Client: The target is a response regulatory domain-containing protein from Spirosomataceae.

Target sequence: MKRVLIIDDEEDICILLQRYLSKNSMDVSYENTLTDGLTAIKRTKPDVVLLDNNLPDGLGINHINSIKTQFPEIKVYMISAYSSLQNEATQNGADRFIPKPFELSTIVNLIK

Starting binder: QRERESRERERRREREREELEKIIRRAEWILRLYIELVIAEFEEVKDPESIEEAIEEDVEMFIRMLRRYIERVIELRREEEQ

Backbone model:
């Protein structure tokens, strides 16, 4: 069972993702801030992190490299409405870039 | 002065339209995600009473989301008065 951590300040999206992914045999949790998300990564070491860029306490893109360096086995999928960030996210080590808006089924297919 | 006031009004209206469009696009996207979840729940549950129970929490979530977007529209109108 894949363990997924969502880091996104929009709770509606987190809950929708959590419920949909759980129906697809995934163990899903979420955090609404970058600080809480980074703490949860260290504590639980998920298989996949879905990382939103615009968080109340910082930009997710600035932390991709450190996550991948400290935890190279963790897959980091960056989520953003700004497709222009795709190249920078990839350079920082993101395993996938997911543009907003997305479909729930797309997320399942990327994780599986 | 008159031209300056006209340009300021047009800039304000453009900002308001842009913010309203963002609110609408976000609500449309969240509604599509909700529908996607409901369809998946419907496919798991075979009888009508169980389907209704399975999506009840989803309905509460949608209403909460809708209230928040309505509040954003109201706040946009308050900013317009400034």
């Amino acid at each position: 069972m894949k363990r997924v951590l969502i880091i996104d300040d929009e709770e509606d999206i987190c809950i929708l993702l959590q419920r949909y992914l759980s129906k697809n045999s995934m163990d899903v949790s979420y955090e609404n801030t970058l600080t809480d998300g980074l703490t949860a990564i260290k504590r639980t070491k998920p298989d996949v992190v879905l990382l939103d860029n615009n968080l109340p306490d910082g930009l997710g893109i600035n932390h991709i490299n450190s996550i991948k360096t400290q935890f190279p086995e963790i897959k980091v999928y960056m989520i953003s409405a700004y497709s222009s960030l795709q190249n920078e996210a990839t350079q920082n080590g993101a395993d996938r870039f997911i543009p907003k808006p997305f479909e729930l089924s797309t997320i399942v297919n990327l994780i599986k | 002065q008159r031209e300056r006031e006209s340009r300021e009004r047009e800039r304000r209206r453009e900002r308001e339209r842009e913010e309203l469009e963002k609110i609408i696009r976000r609500a449309e996207w969240i509604l599509r995600l909700y529908i996607e979840l409901v369809i998946a729940e419907f496919e798991e549950v075979k009888d009508p009473e169980s389907i209704e129970e399975a999506i009840e929490e989803d309905v509460e979530m949608f209403i909460r989301m809708l209230r928040r977007y309505i509040e954003r529209v109201i706040e946009l109108r308050r900013e317009e008065e400034q």

Consultant: The structures here are models, and every effect on binding is a prediction drawn from them, not a measurement.

Client: In the first step, what do the binder mutations Leu37Tyr and Asp58Glu do?

Consultant: Computed binding goes down sharply. Tyr37, on the binder's first helix, lies against target Arg19, Tyr20 and Lys23, as leucine did. Glu58, on the second helix, keeps a salt bridge to Arg19. Binder Glu57 loses its bridge to Arg19, while binder Glu41 gains one to Lys23. These shifts hardly explain so large a drop. The starting design remains the parent.

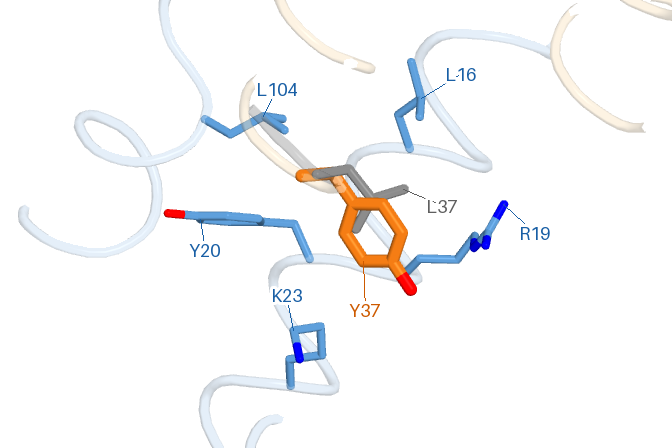
Leu37Tyr near target Arg19, Tyr20 and Lys23, with the old side chain gray, the new one orange and target residues blue. The close-ups each come from a single predicted structure, whose polar contacts are dashed; the text follows the consensus of the predictions, so the two can differ.

Client: What about Glu36Gln with Glu41Leu, both on the first helix?

Consultant: The pair is expected to reduce affinity, so the parent stays. Gln36 replaces a like-charge encounter with target Glu103 by a hydrogen bond and still bonds to the backbone of Leu104 and Ser105, but loses the bond to Ser105's side chain. Leu41 cannot form the salt bridge to target Arg19 and only grazes Lys23. Either loss could outweigh the relief of repulsion.

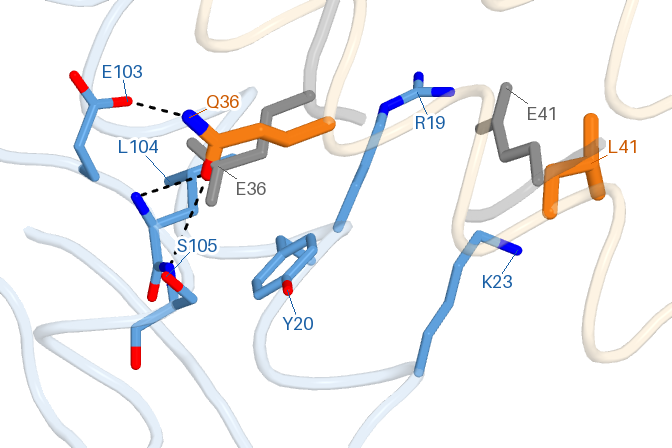
Glu36Gln and Glu41Leu with target Arg19, Lys23, Glu103, Leu104 and Ser105.

Client: And Glu36Trp with Glu41Asp?

Consultant: Computed binding falls steeply, and no reliable bound arrangement emerges. Tryptophan lacks the carboxylate with which Glu36 accepts hydrogen bonds from target Leu104 and Ser105, and aspartate has less reach toward Arg19. Both are plausible causes, but I have no new contacts to confirm them. Neither mutation is kept.

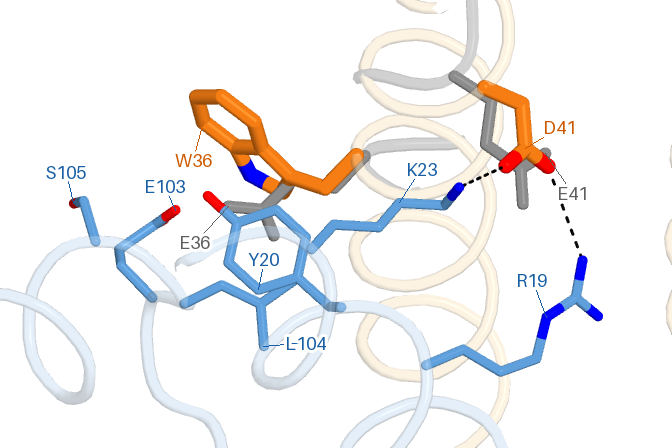
Glu36Trp and Glu41Asp with target Arg19, Lys23, Glu103, Leu104 and Ser105.

Client: How do Trp29Tyr and Asp58Gly fare?

Consultant: They are expected to reduce affinity greatly, and the binder's placement is too uncertain to interpret. In the parent, which stays, Trp29 rests against target Ile13, Lys100, Pro101 and Phe102 and hydrogen-bonds to the Phe102 backbone. Tyrosine may suit that patch poorly, or glycine may weaken the second helix while removing a bridge to Arg19.

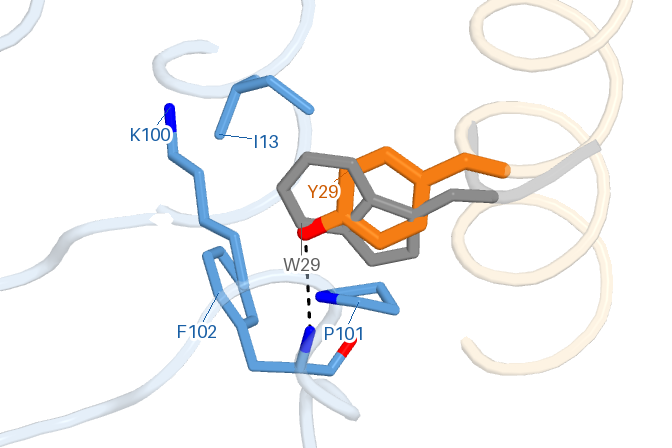
Trp29Tyr beside target Ile13, Lys100, Pro101 and Phe102.

Client: Suppose the binder gets Leu37Lys and Glu44Gln.

Consultant: Computed binding goes far down, with no trustworthy model of the complex, so both are discarded. Lysine would put a positive charge where Leu37 nestles beside target Arg19 and Lys23. Glutamine would cancel the salt bridge from the binder's loop to Lys23. I infer a poorer charge match, though I cannot divide the blame.

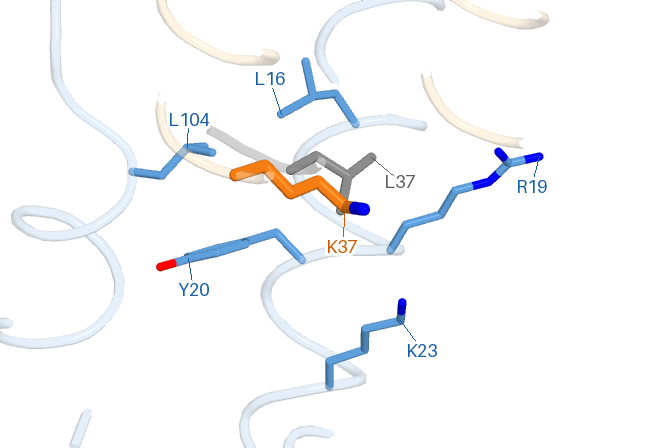
Leu37Lys near target Arg19, Tyr20 and Lys23.

Client: What does Asp58Leu do alone?

Consultant: It is expected to enhance affinity, and this design becomes the parent. Leu58 gives up the salt bridge to target Arg19 and only brushes that residue. Meanwhile, binder Glu41 gains a bridge to Lys23, binder Leu37 loses touch with Lys23, and binder Lys46 comes near its like charge. With Glu41 and Glu57 already serving Arg19, a third acid may be unnecessary. Leucine also favors a helix more than aspartate or glycine does, which might help.

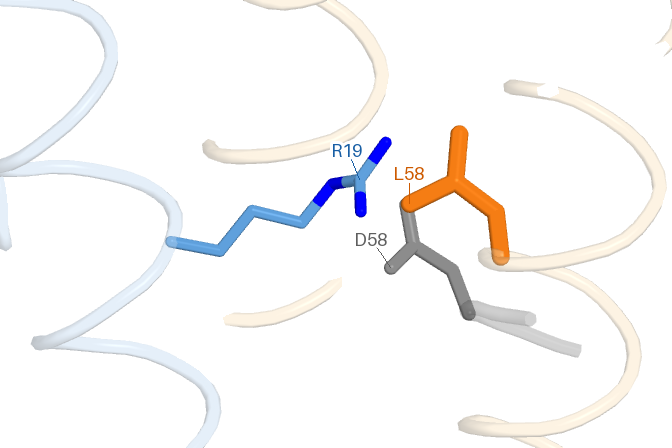
Asp58Leu beside target Arg19.

Client: On that parent, what happens with Leu33Lys and Glu36Gly?

Consultant: A large loss of affinity is predicted, and the parent is unchanged. Leu33 contacts target Leu16, Phe102, Glu103 and Leu104, whereas lysine retains only the two leucines. Gly36 loses all the glutamate's hydrogen bonds. Binder Trp29 also leaves Lys100 and Pro101 and loses its bond to Phe102. New contacts form with target Leu16 and Arg19, but apparently cannot replace the hold on the target's loop.

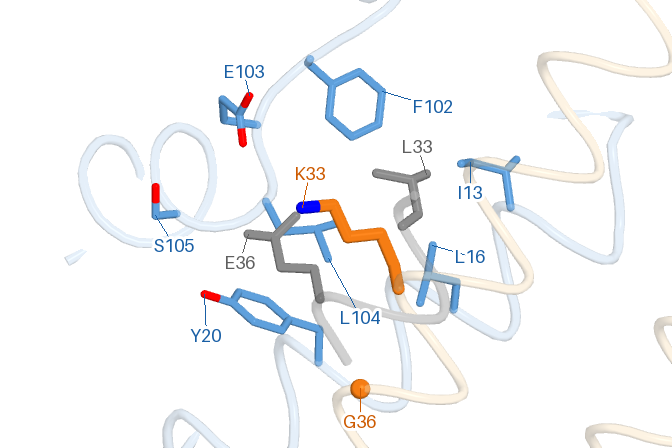
Leu33Lys and Glu36Gly with target Leu16, Phe102, Glu103, Leu104 and Ser105.

Client: Consider Ile30Val with Leu37Ile.

Consultant: Computed binding goes down, so neither is carried forward. Val30 touches target Asp12 and Leu16 instead of Ile13. Ile37 keeps Tyr20 but trades Arg19 for Leu16 and Leu104. Binder Ala40 also loses Tyr20, and binder Leu33 loses Glu103. Both replacements are hydrophobic, which suggests that shape matters here too.

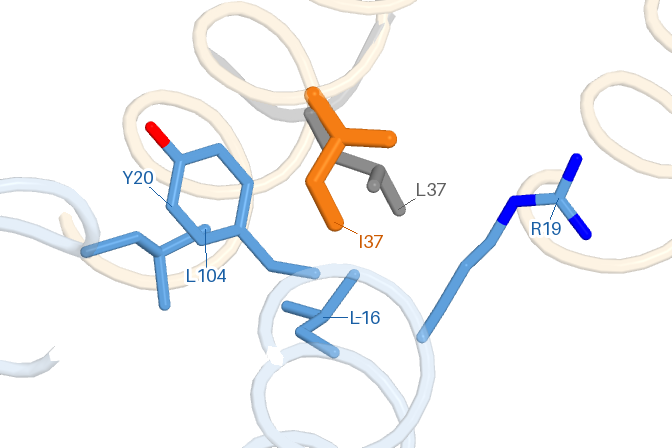
Leu37Ile among target Leu16, Arg19, Tyr20 and Leu104.

Client: What comes of Glu41Asp with Arg64Tyr?

Consultant: This step is expected to reduce affinity substantially, and the parent stands. Glu41 bridges both target Arg19 and Lys23, but the shorter aspartate reaches only Lys23. On the second helix, Arg64 only skims target Ile15, and Tyr64 finds no lasting partner. I suspect the lost Arg19 bridge, although the pair does not isolate it.

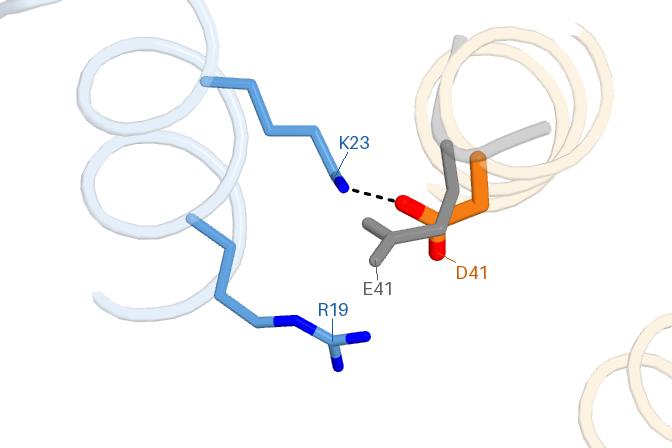
Glu41Asp near target Arg19 and Lys23.

Client: How about Arg26Thr with Trp29Phe?

Consultant: Computed binding goes up, and both mutations enter the new parent. Thr26 gives up a salt bridge to target Glu10 and hardly touches it. Phe29 loses the hydrogen bond to the Phe102 backbone but still sits against Ile13, Lys100, Pro101 and Phe102. Binder Ile30, Leu33 and Met61 gain contacts with target Glu10, Ile13 and Leu16, respectively. Smaller side chains may let the helices settle better, though neither mutation can take sole credit. Tyrosine is also smaller than tryptophan, but its hydroxyl or its Gly58 companion may have offset that.

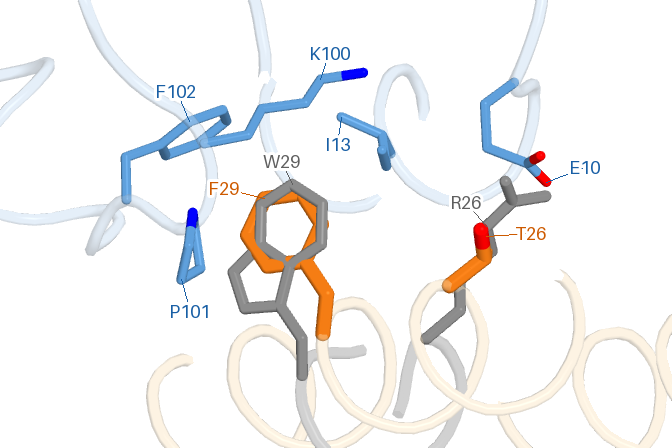
Trp29Phe and Arg26Thr with target Glu10, Ile13, Lys100, Pro101 and Phe102.

Client: What do Glu57Ser and Met65Ile do on the second helix?

Consultant: Computed binding stays about level, and the parent is retained. Ser57 hydrogen-bonds to target Arg19 in place of the salt bridge, and binder Leu58 now leans on that arginine. Ile65 contacts target Asp12 as methionine did. Both positions seem to allow some latitude.

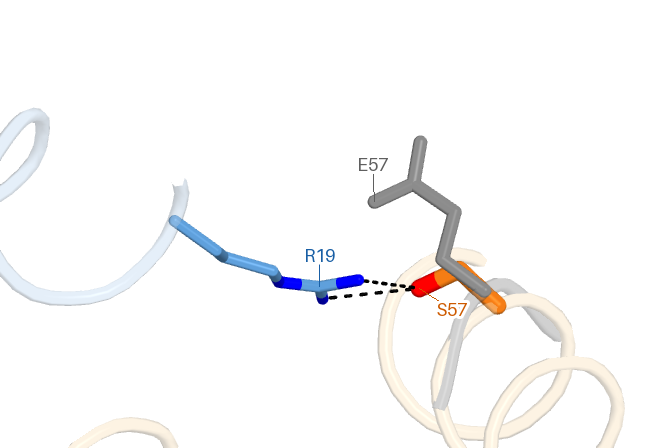
Glu57Ser beside target Arg19.

Client: And Arg64Gln?

Consultant: No appreciable change in affinity is expected, so it is not adopted. Arg64 has no stable target contact in this parent, and glutamine just grazes Asp12. Binder Leu33 loses its contact with target Ile13, at little apparent cost.

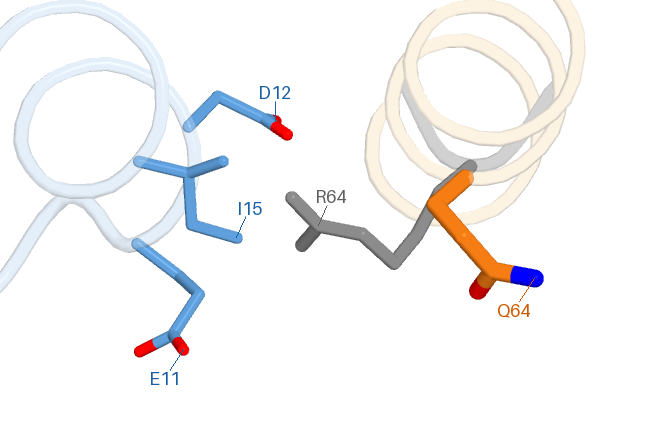
Arg64Gln near target Glu11, Asp12 and Ile15.

Client: What is the effect of Gln1Ser?

Consultant: Computed binding is essentially unchanged. Neither side chain engages the target from the binder's N-terminus, and the parent keeps glutamine.

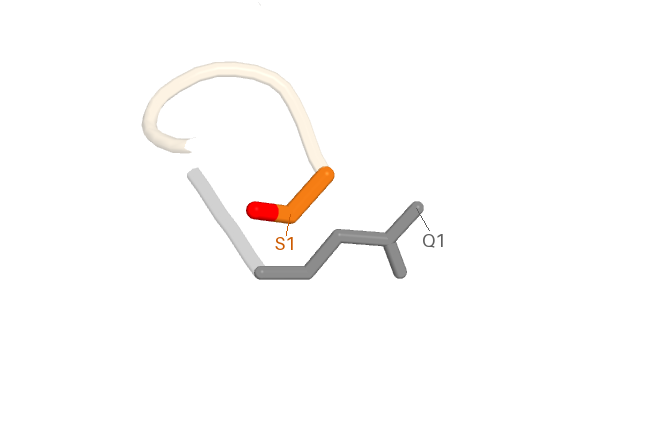
Gln1Ser, with no target residue close enough to draw.

Client: What about Arg4Glu together with Tyr34Phe?

Consultant: They are expected to reduce affinity and are left behind. Binder position 4 has no steady target contact with either charge, and Phe34 rests on target Leu16 just as tyrosine does. The contacts do not account for this result.

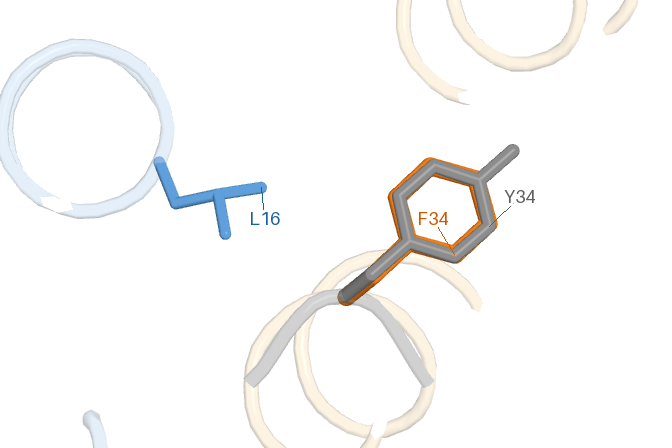
Tyr34Phe beside target Leu16.

Client: Suppose Gln1Ser is paired with Glu57Ser.

Consultant: Computed binding holds roughly steady, as does the choice of parent. Ser1 makes no lasting contact. Ser57 again exchanges the salt bridge to target Arg19 for a hydrogen bond, with binder Leu58 moving into contact. That supports the idea that position 57 need not be charged.

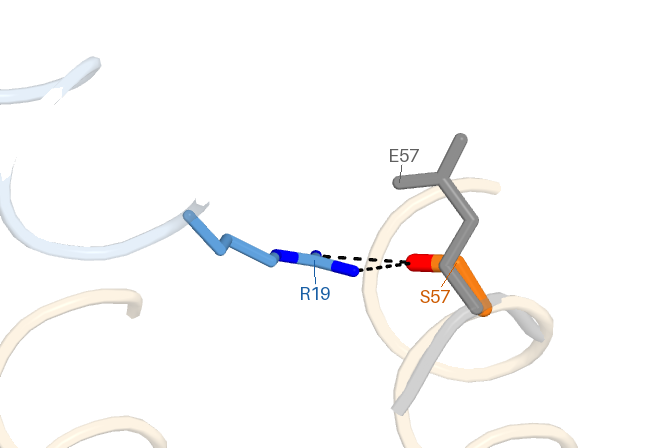
Glu57Ser next to target Arg19.

Client: What does Glu41Ala do?

Consultant: Computed binding goes down a long way, so glutamate stays. Alanine loses the salt bridge to target Arg19 and most of the contact with Lys23, while binder Leu33 slips off target Ile13. This single mutation shows that position 41 matters in the models. Leucine and aspartate also lost that bridge wherever their contacts could be read, so I infer that both charge and reach are needed.

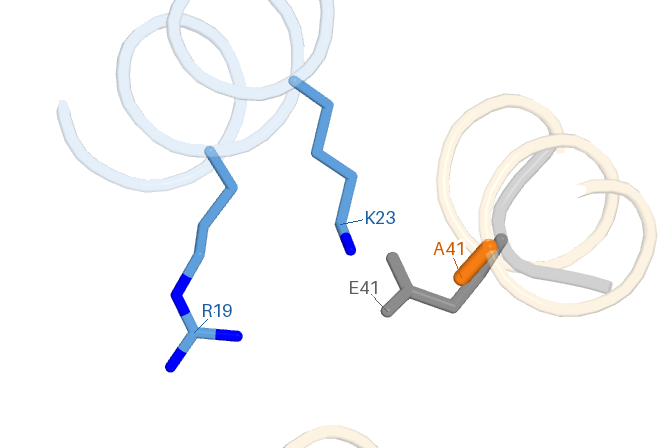
Glu41Ala near target Arg19 and Lys23.

Client: And Arg72Lys?

Consultant: It is expected to leave affinity much the same and is not kept. Lysine preserves the salt bridge from the second helix to target Glu10, so either positive side chain seems to serve.

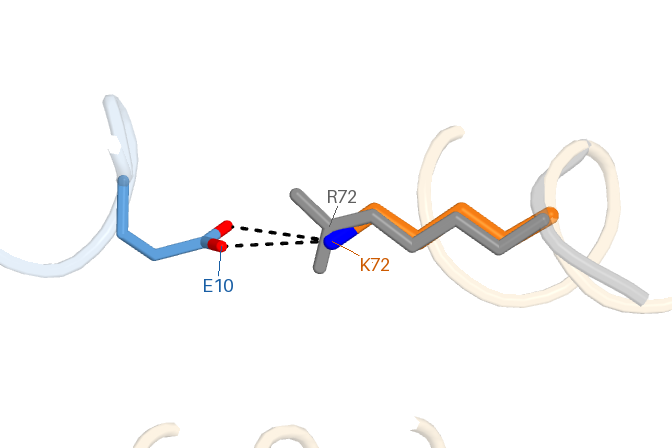
Arg72Lys beside target Glu10.

Client: Which design is best overall?

Consultant: The one carrying Arg26Thr, Trp29Phe and Asp58Leu. Its computed binding is far above that of the start, and its interface is modeled with confidence.

Final binder: QRERESRERERRREREREELEKIIRTAEFILRLYIELVIAEFEEVKDPESIEEAIEELVEMFIRMLRRYIERVIELRREEEQ

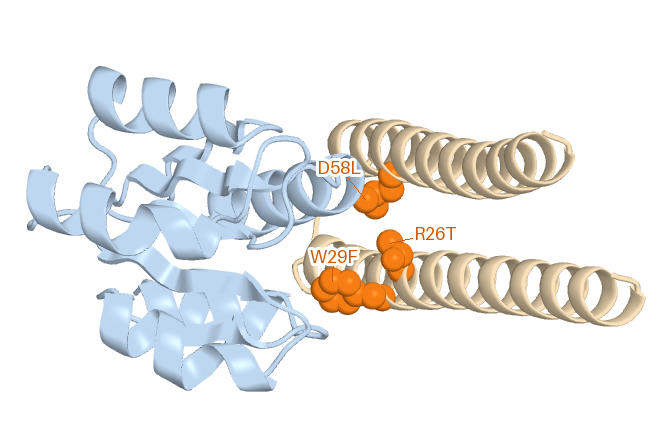
The whole final complex, with the target pale blue, the binder pale orange and side chains that differ from the start as orange spheres.

Client: What does this target want from a binder?

Consultant: The predictions favor a hydrophobic face on the first helix. Binder Phe29 covers target Ile13 and the Lys100 to Phe102 loop, Ile30 meets Ile13, and Leu33 reaches Phe102 and Leu104. Tyr34 lies on target Leu16, and Leu37 and Ala40 on Tyr20.

They also favor two glutamates: binder Glu41 to reach target Arg19, and Glu36 to accept hydrogen bonds from Leu104 and Ser105. On the second helix, Met61 contacts target Leu16 and Arg19, while Arg68 and Arg72 pair with Asp12 and Glu10. Leucine is preferred to aspartate at 58, and positions 57, 64 and 65 tolerate some change.

The predictions argue most directly against shortening or neutralizing Glu41. They also discourage lysine at 33 or 37, reshaping Leu37 and replacing Glu36, though that evidence comes from paired mutations. Nor do they reward every salt bridge, since both steps that raise computed binding give one up.